The target was a DUF6876 domain-containing protein from Chryseobacterium.

Target sequence: MTKRIKRRNSANELYDNYTFPQKLIQYRNGIHITEGIYDIVHNENFSQIIDIICRHKKNFEVEIWKFSRQHENRFTLMASNTLNIPFLKLENIEADFYFDDLILIKKNRLICLPIEENLY

Starting nanobody, numbered sequentially along the chain: QVQLQESGGGLVQAGGSLRLSCAVSGSIFGFYRMGWYRQAPGKQREFVASIILGEYTFYRDSVKGRFTISRDNAKNTVYLQMNSLKPEDTAVYYCNAKITGPDGELYSPPYWGQGTQVTVSS

Computed backbone of the complex, before any changes:
Amino acid sequence: MTKRIKRRNSANELYDNYTFPQKLIQYRNGIHITEGIYDIVHNENFSQIIDIICRHKKNFEVEIWKFSRQHENRFTLMASNTLNIPFLKLENIEADFYFDDLILIKKNRLICLPIEENLY
Amino acid sequence: QVQLQESGGGLVQAGGSLRLSCAVSGSIFGFYRMGWYRQAPGKQREFVASIILGEYTFYRDSVKGRFTISRDNAKNTVYLQMNSLKPEDTAVYYCNAKITGPDGELYSPPYWGQGTQVTVSS
Repeated sequence: MTKRIKRRNSANELYDNYTFPQKLIQYRNGIHITEGIYDIVHNENFSQIIDIICRHKKNFEVEIWKFSRQHENRFTLMASNTLNIPFLKLENIEADFYFDDLILIKKNRLICLPIEENLY
Repeated sequence: QVQLQESGGGLVQAGGSLRLSCAVSGSIFGFYRMGWYRQAPGKQREFVASIILGEYTFYRDSVKGRFTISRDNAKNTVYLQMNSLKPEDTAVYYCNAKITGPDGELYSPPYWGQGTQVTVSS
């Protein structure tokens, strides 16, 4: 039985089997992405959001980025430091994204899933 | 100066439960990430569960619905409640912590515990 039709969960819950290091993929603006991020970009129409993250100047060595549904097709993108203090919040982003949220880590010119962070 | 001390491992029958604990000692400003990894003989160490910023939890797919990570902020202790254990959960379980400083930067490599053995018999 599939629950994707009726329920929208965190994308982190589906993309949860990236438990070994893989070759990093060059993306844009000198930033690399992990296999998990690559799969989300291509499977879940996420390139717009990754591009925003890549263009934003670095504020901290480790940044926690959360993409969250407000309602319908409107989303918030928020970034915080490792003390959970936000330094950016963009609202009313229109996106065609199935899930309710996704958390990413940006560090050392790499964007990865939280489960991939300690692999690199 | 920071030390992680794991406890709660042991031998258990399939279908049973264990609760692992990881007490963190030392002078610590704050925690970015705490988590559990495991390694079976002849296999690579693999991610099991983590809690980031004290609120976001993540699990590998094979333990979802059976394992729960939690943190006691007052005791600097992270727990892994393991239910419905299976023989394939047999491994040494390692606690991991990444410490943050007052400026929101990370100053040290991650800290690791020495491991605690979990053995699940059929």

All structures and binding effects described here were computed rather than measured.

The first variant, E105L in the binder's CDR3, was predicted to bind far more weakly than the starting design. Glu105 had rested against the target's Phe60 and Glu61 and hydrogen-bonded to the Glu61 backbone. A leucine side chain cannot make that bond, which may have mattered, but the variant could not be placed reliably on the target, so its contacts were unknown. The starting design remained the current lead.

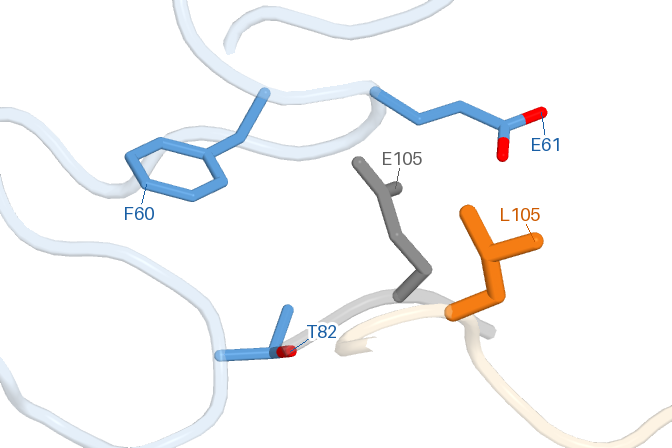
E105L beside target Phe60, Glu61 and Thr82, with the old side chain gray, the new one orange and target residues blue. Throughout, dashed lines are the polar contacts of just the one model drawn; the text goes by what most predictions agree on, which may be fewer bonds.

With I52L in CDR2, the modelled interaction got stronger, and this variant became the current lead. Ile52 had leaned on target Pro114, whereas leucine lightly brushed Ile64, Ile103, Ile105 and Pro114. Binder Phe58 also gained contact with target Ile115. Moving the side chain's branch point may have suited this hydrophobic patch, enough to offset the losses elsewhere: binder Phe29 left target Leu83, and binder Thr100 and Glu105 lost their hydrogen bonds to the target.

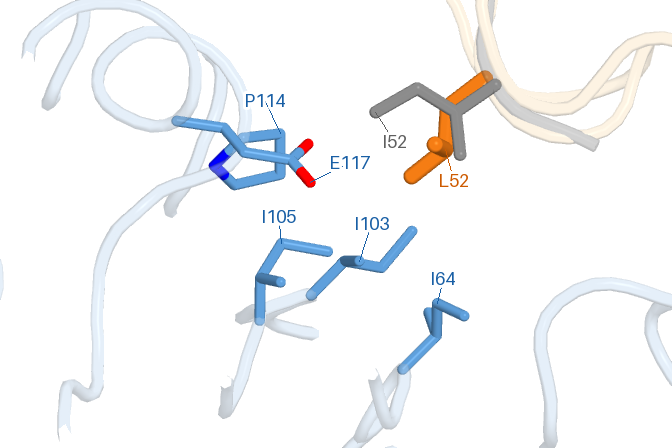
I52L with target Ile64, Ile103, Ile105, Pro114 and Glu117.

The paired swaps M34S+T100V were predicted to be beneficial, and both were carried forward. Position 34 in CDR1 made no lasting target contact as either methionine or serine. In CDR3, Thr100 had sat against target Thr82, while valine met Leu83 instead; binder Arg60 also lost contact with target Thr19. Replacing a hydroxyl that no longer bonded to the target with a methyl group plausibly suited the neighboring leucine, but neither swap was tested alone, so neither could take the credit.

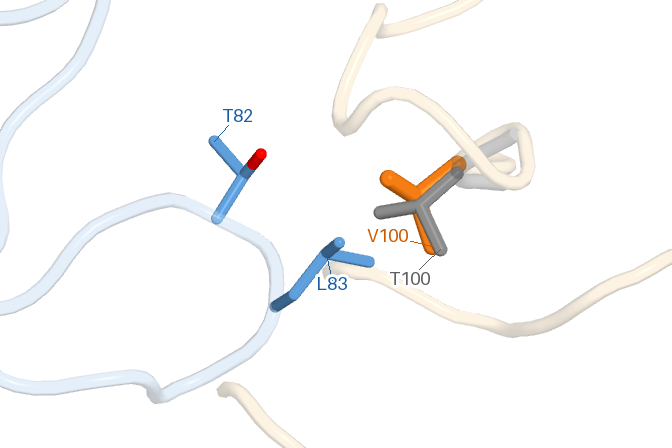
T100V with target Thr82 and Leu83.

F58Y, in CDR2, was predicted to weaken binding sharply and was dropped. Phe58 had touched the target's Asn12, Ile103, Pro114 and Ile115. Tyrosine kept Asn12 and Pro114 but lost both isoleucines, and binder Leu53 came away from target Thr82. The added hydroxyl probably fitted poorly in these largely nonpolar surroundings and displaced the ring.

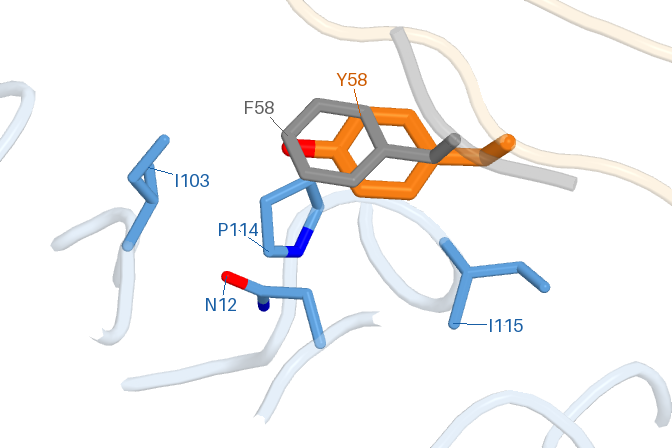
F58Y with target Asn12, Ile103, Pro114 and Ile115.

In the same loop, E55Q was predicted to be neutral, leaving the current lead in place. Glutamate and glutamine each hydrogen-bonded to target Asn84, suggesting that this contact did not need a negative charge.

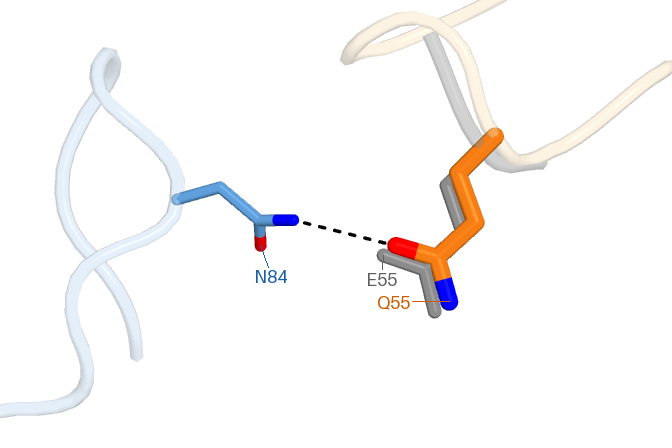
E55Q with target Asn84.

The variant R33S+Y56D was predicted to be severely damaging and was set aside. In CDR1, Arg33 had formed a salt bridge with target Glu117 and a hydrogen bond with Asn118; serine hydrogen-bonded to both but offered no charge. In CDR2, Tyr56 had lain against target Lys66 and Ile103, while aspartate only grazed Asn84. Binder residues Leu52, Leu53 and Glu55 each lost a contact too, although binder Lys98 picked up a salt bridge to Glu117. Losing the arginine, the aromatic ring or both could have been responsible.

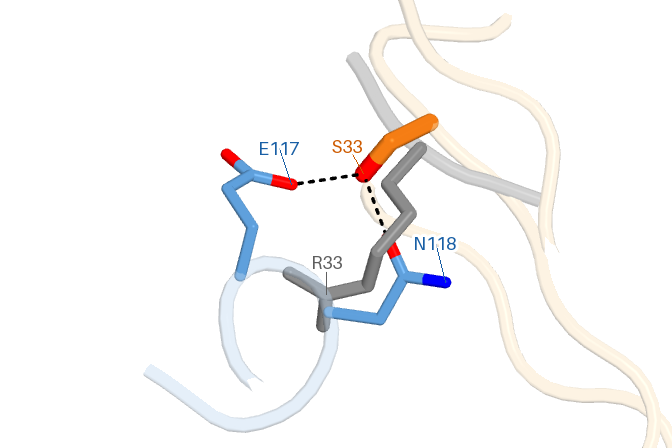
R33S with target Glu117 and Asn118, the old binder laid onto the new pose.

The modelled interaction got weaker with L106I in CDR3, so leucine stayed. Both isomers contacted target Val62 and Thr82, and those contacts did not explain the difference. Elsewhere, binder Arg33 traded its hydrogen bond to target Asn118 for one to the Pro114 backbone. Binder Lys98 bonded to Asn118 but also approached target Lys107, a possible source of repulsion.

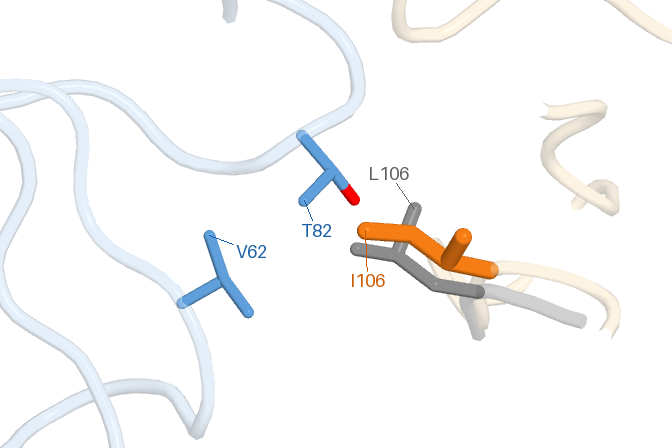
L106I with target Val62 and Thr82.

Next came Y32D in CDR1, which was predicted to bind far more weakly and was discarded. Tyr32 had spanned the target's Val62, Ile64, Thr82 and Glu117, and hydrogen-bonded to that glutamate. No dependable arrangement of the complex emerged with aspartate. Presumably it was too small to cover the nonpolar surface, and its charge would have been unwelcome near Glu117.

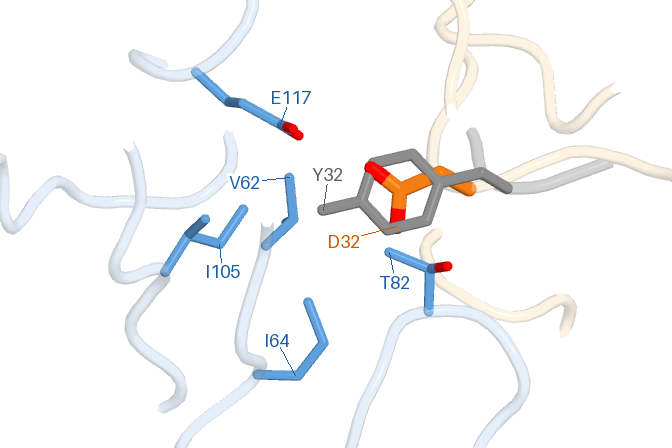
Y32D with target Val62, Ile64, Thr82, Ile105 and Glu117.

Y32E was predicted to be strongly deleterious as well, and the current lead kept its tyrosine. Again the binder's placement was too uncertain to read new contacts. Extra length brought no rescue, consistent with a site that favored a broad ring and a hydrogen-bond donor over either acid.

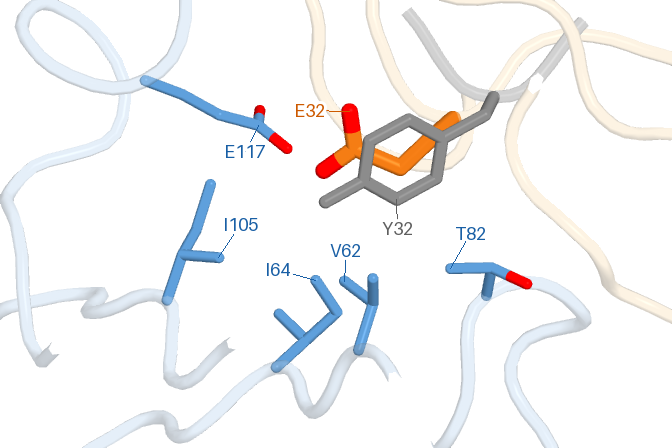
Y32E with target Val62, Ile64, Thr82, Ile105 and Glu117.

The CDR3 variant K98N was predicted to bind far more tightly and became the current lead. Lys98 had held no steady contact in the previous lead, whereas asparagine hydrogen-bonded to target Asn118. In the binder's framework, Tyr37 exchanged its bond to Asn118 for one to the target's Glu117 backbone and gained contact with Leu119, while binder Phe47 formed a backbone-to-backbone hydrogen bond with target Thr19. Binder Arg33 lost its bond to Asn118, and binder Tyr32 left target Ile64. A compact, neutral side chain may have let the framework settle against the target while removing a positive charge near target Lys107.

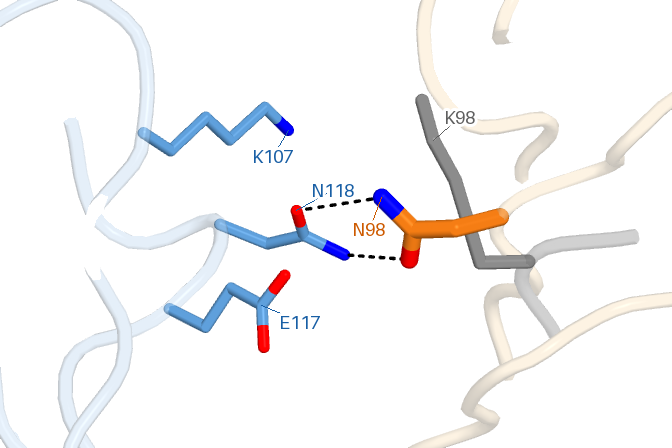
K98N with target Lys107, Glu117 and Asn118.

D103N, also in CDR3, left the modelled interaction essentially unchanged and was not adopted. Aspartate and asparagine both merely skimmed target Leu83, so the charge appeared to matter little.

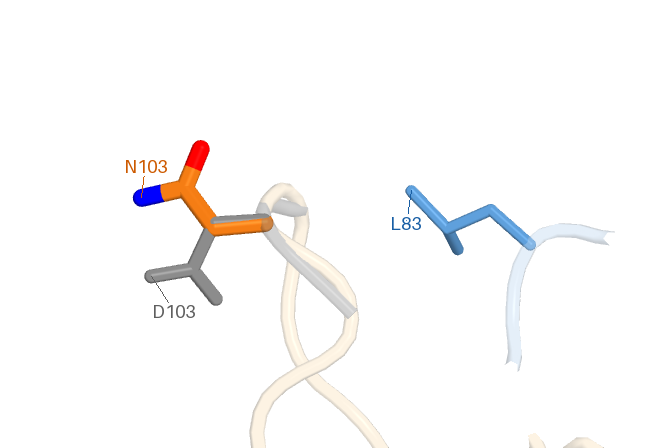
D103N with target Leu83.

D103A was likewise predicted to be tolerated, without displacing the current lead. Alanine made the same glancing contact with target Leu83. Together, the two swaps suggested that the interface needed neither charge nor polarity from this side chain.

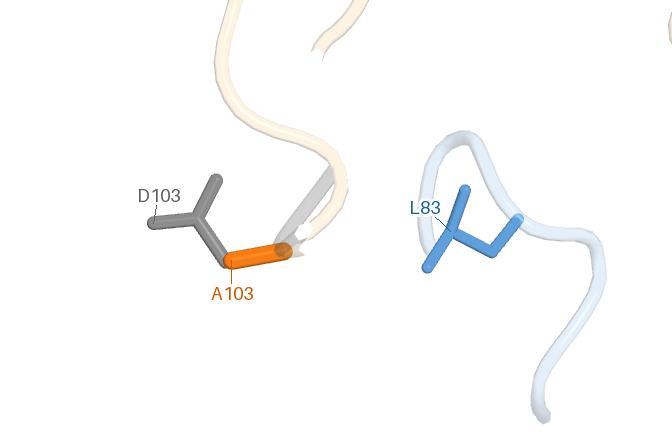
D103A with target Leu83.

For Y59K in CDR2, the predicted effect was neutral, and tyrosine was retained. Either residue made only marginal contact with target Asp16. Lysine formed no salt bridge there, perhaps because it lay too far away to use the opposite charge.

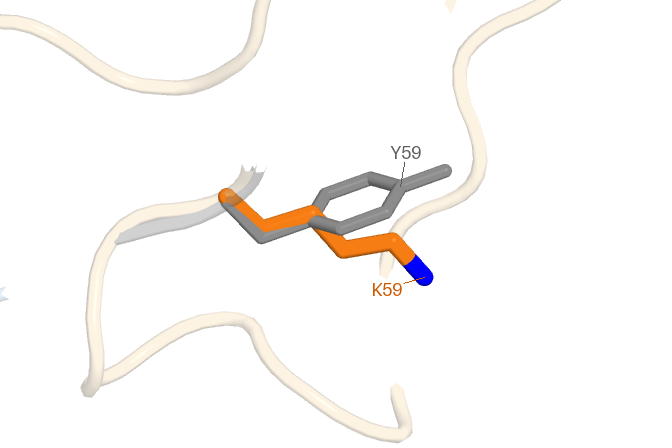
Y59K, with no target residue close enough to be drawn.

N96L in CDR3 was predicted to weaken binding and was not kept. Asn96 had scarcely reached target Asn118, while leucine pressed against it. The binder's Tyr32, Glu55 and Asp61 regained contacts with target Ile64, Asn84 and Asp16, respectively. However, binder Tyr37 lost its hold on the target's Glu117 backbone and Leu119, and binder Leu52 parted from Ile64. A nonpolar group against the polar Asn118 may have disturbed more useful contacts than it created.

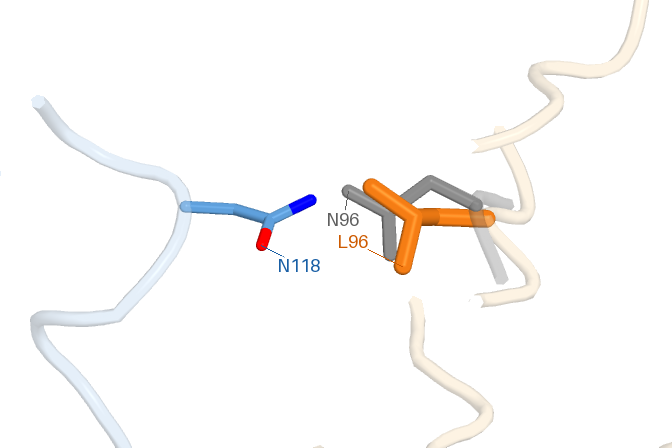
N96L with target Asn118.

With N98Y, the modelled interaction got much weaker, and the current lead stood. Tyrosine still hydrogen-bonded to target Asn118 and also lay against it. Yet binder Tyr37 returned to Asn118 from the target's Glu117 and Leu119, and binder Phe47 lost its backbone bond to target Thr19. Renewed contacts from binder Phe29 to target Leu83 and binder Tyr32 to target Ile64 apparently did not compensate. Like lysine, tyrosine may have been too large to allow the framework arrangement seen with asparagine.

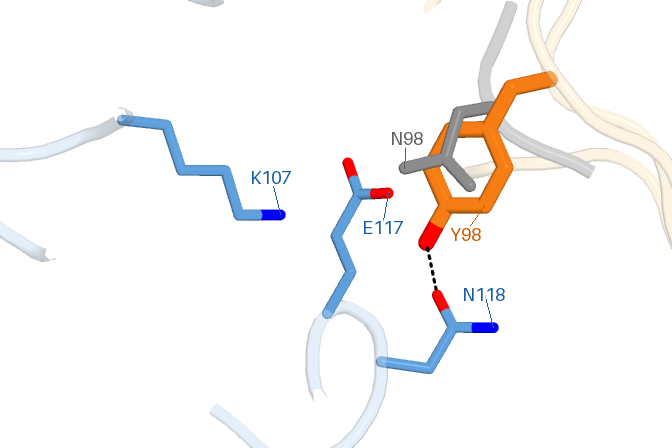
N98Y with target Lys107, Glu117 and Asn118.

The best design overall carried M34S+I52L+K98N+T100V. It was predicted to bind far more tightly than the starting nanobody, and its interface was modelled with confidence.

Final sequence: QVQLQESGGGLVQAGGSLRLSCAVSGSIFGFYRSGWYRQAPGKQREFVASILLGEYTFYRDSVKGRFTISRDNAKNTVYLQMNSLKPEDTAVYYCNANIVGPDGELYSPPYWGQGTQVTVSS

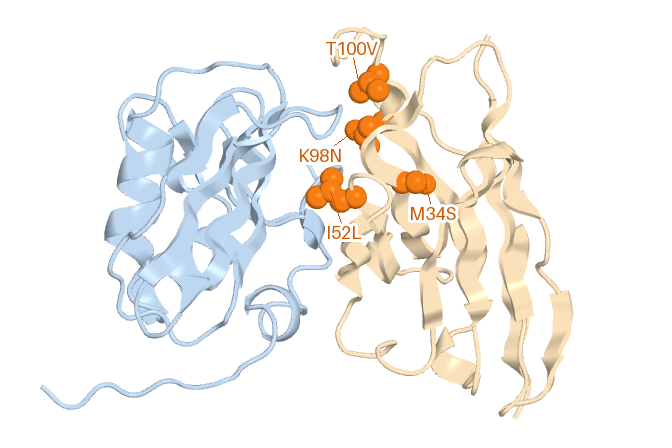
The whole final complex, with the target pale blue, the binder pale orange and the side chains changed by M34S+I52L+K98N+T100V as orange spheres.

Against this target, the predictions favored aromatic and aliphatic side chains over the hydrophobic surface. Binder Leu52 met target Ile64 and Ile105, binder Phe58 covered target Ile103, Pro114 and Ile115, and binder Tyr32 linked target Val62 and Thr82 to a hydrogen bond with Glu117. Leucine was preferred to isoleucine at binder position 106. The binder's Arg33, salt-bridged to target Glu117, also belonged to the favored interface, as did its Tyr56 and Val100, though each was tested only in a paired swap.

Near target Asn118, the predictions favored small, neutral amides at binder positions 96 and 98, along with hydrogen bonds from framework Tyr37 and Phe47 to the target backbone. Binder positions 55, 59 and 103 tolerated the swaps tried. The predictions argued against acids at binder position 32, an added hydroxyl at 58, leucine at 96 or 105, long or bulky residues at 98, and giving up Arg33 and Tyr56 together.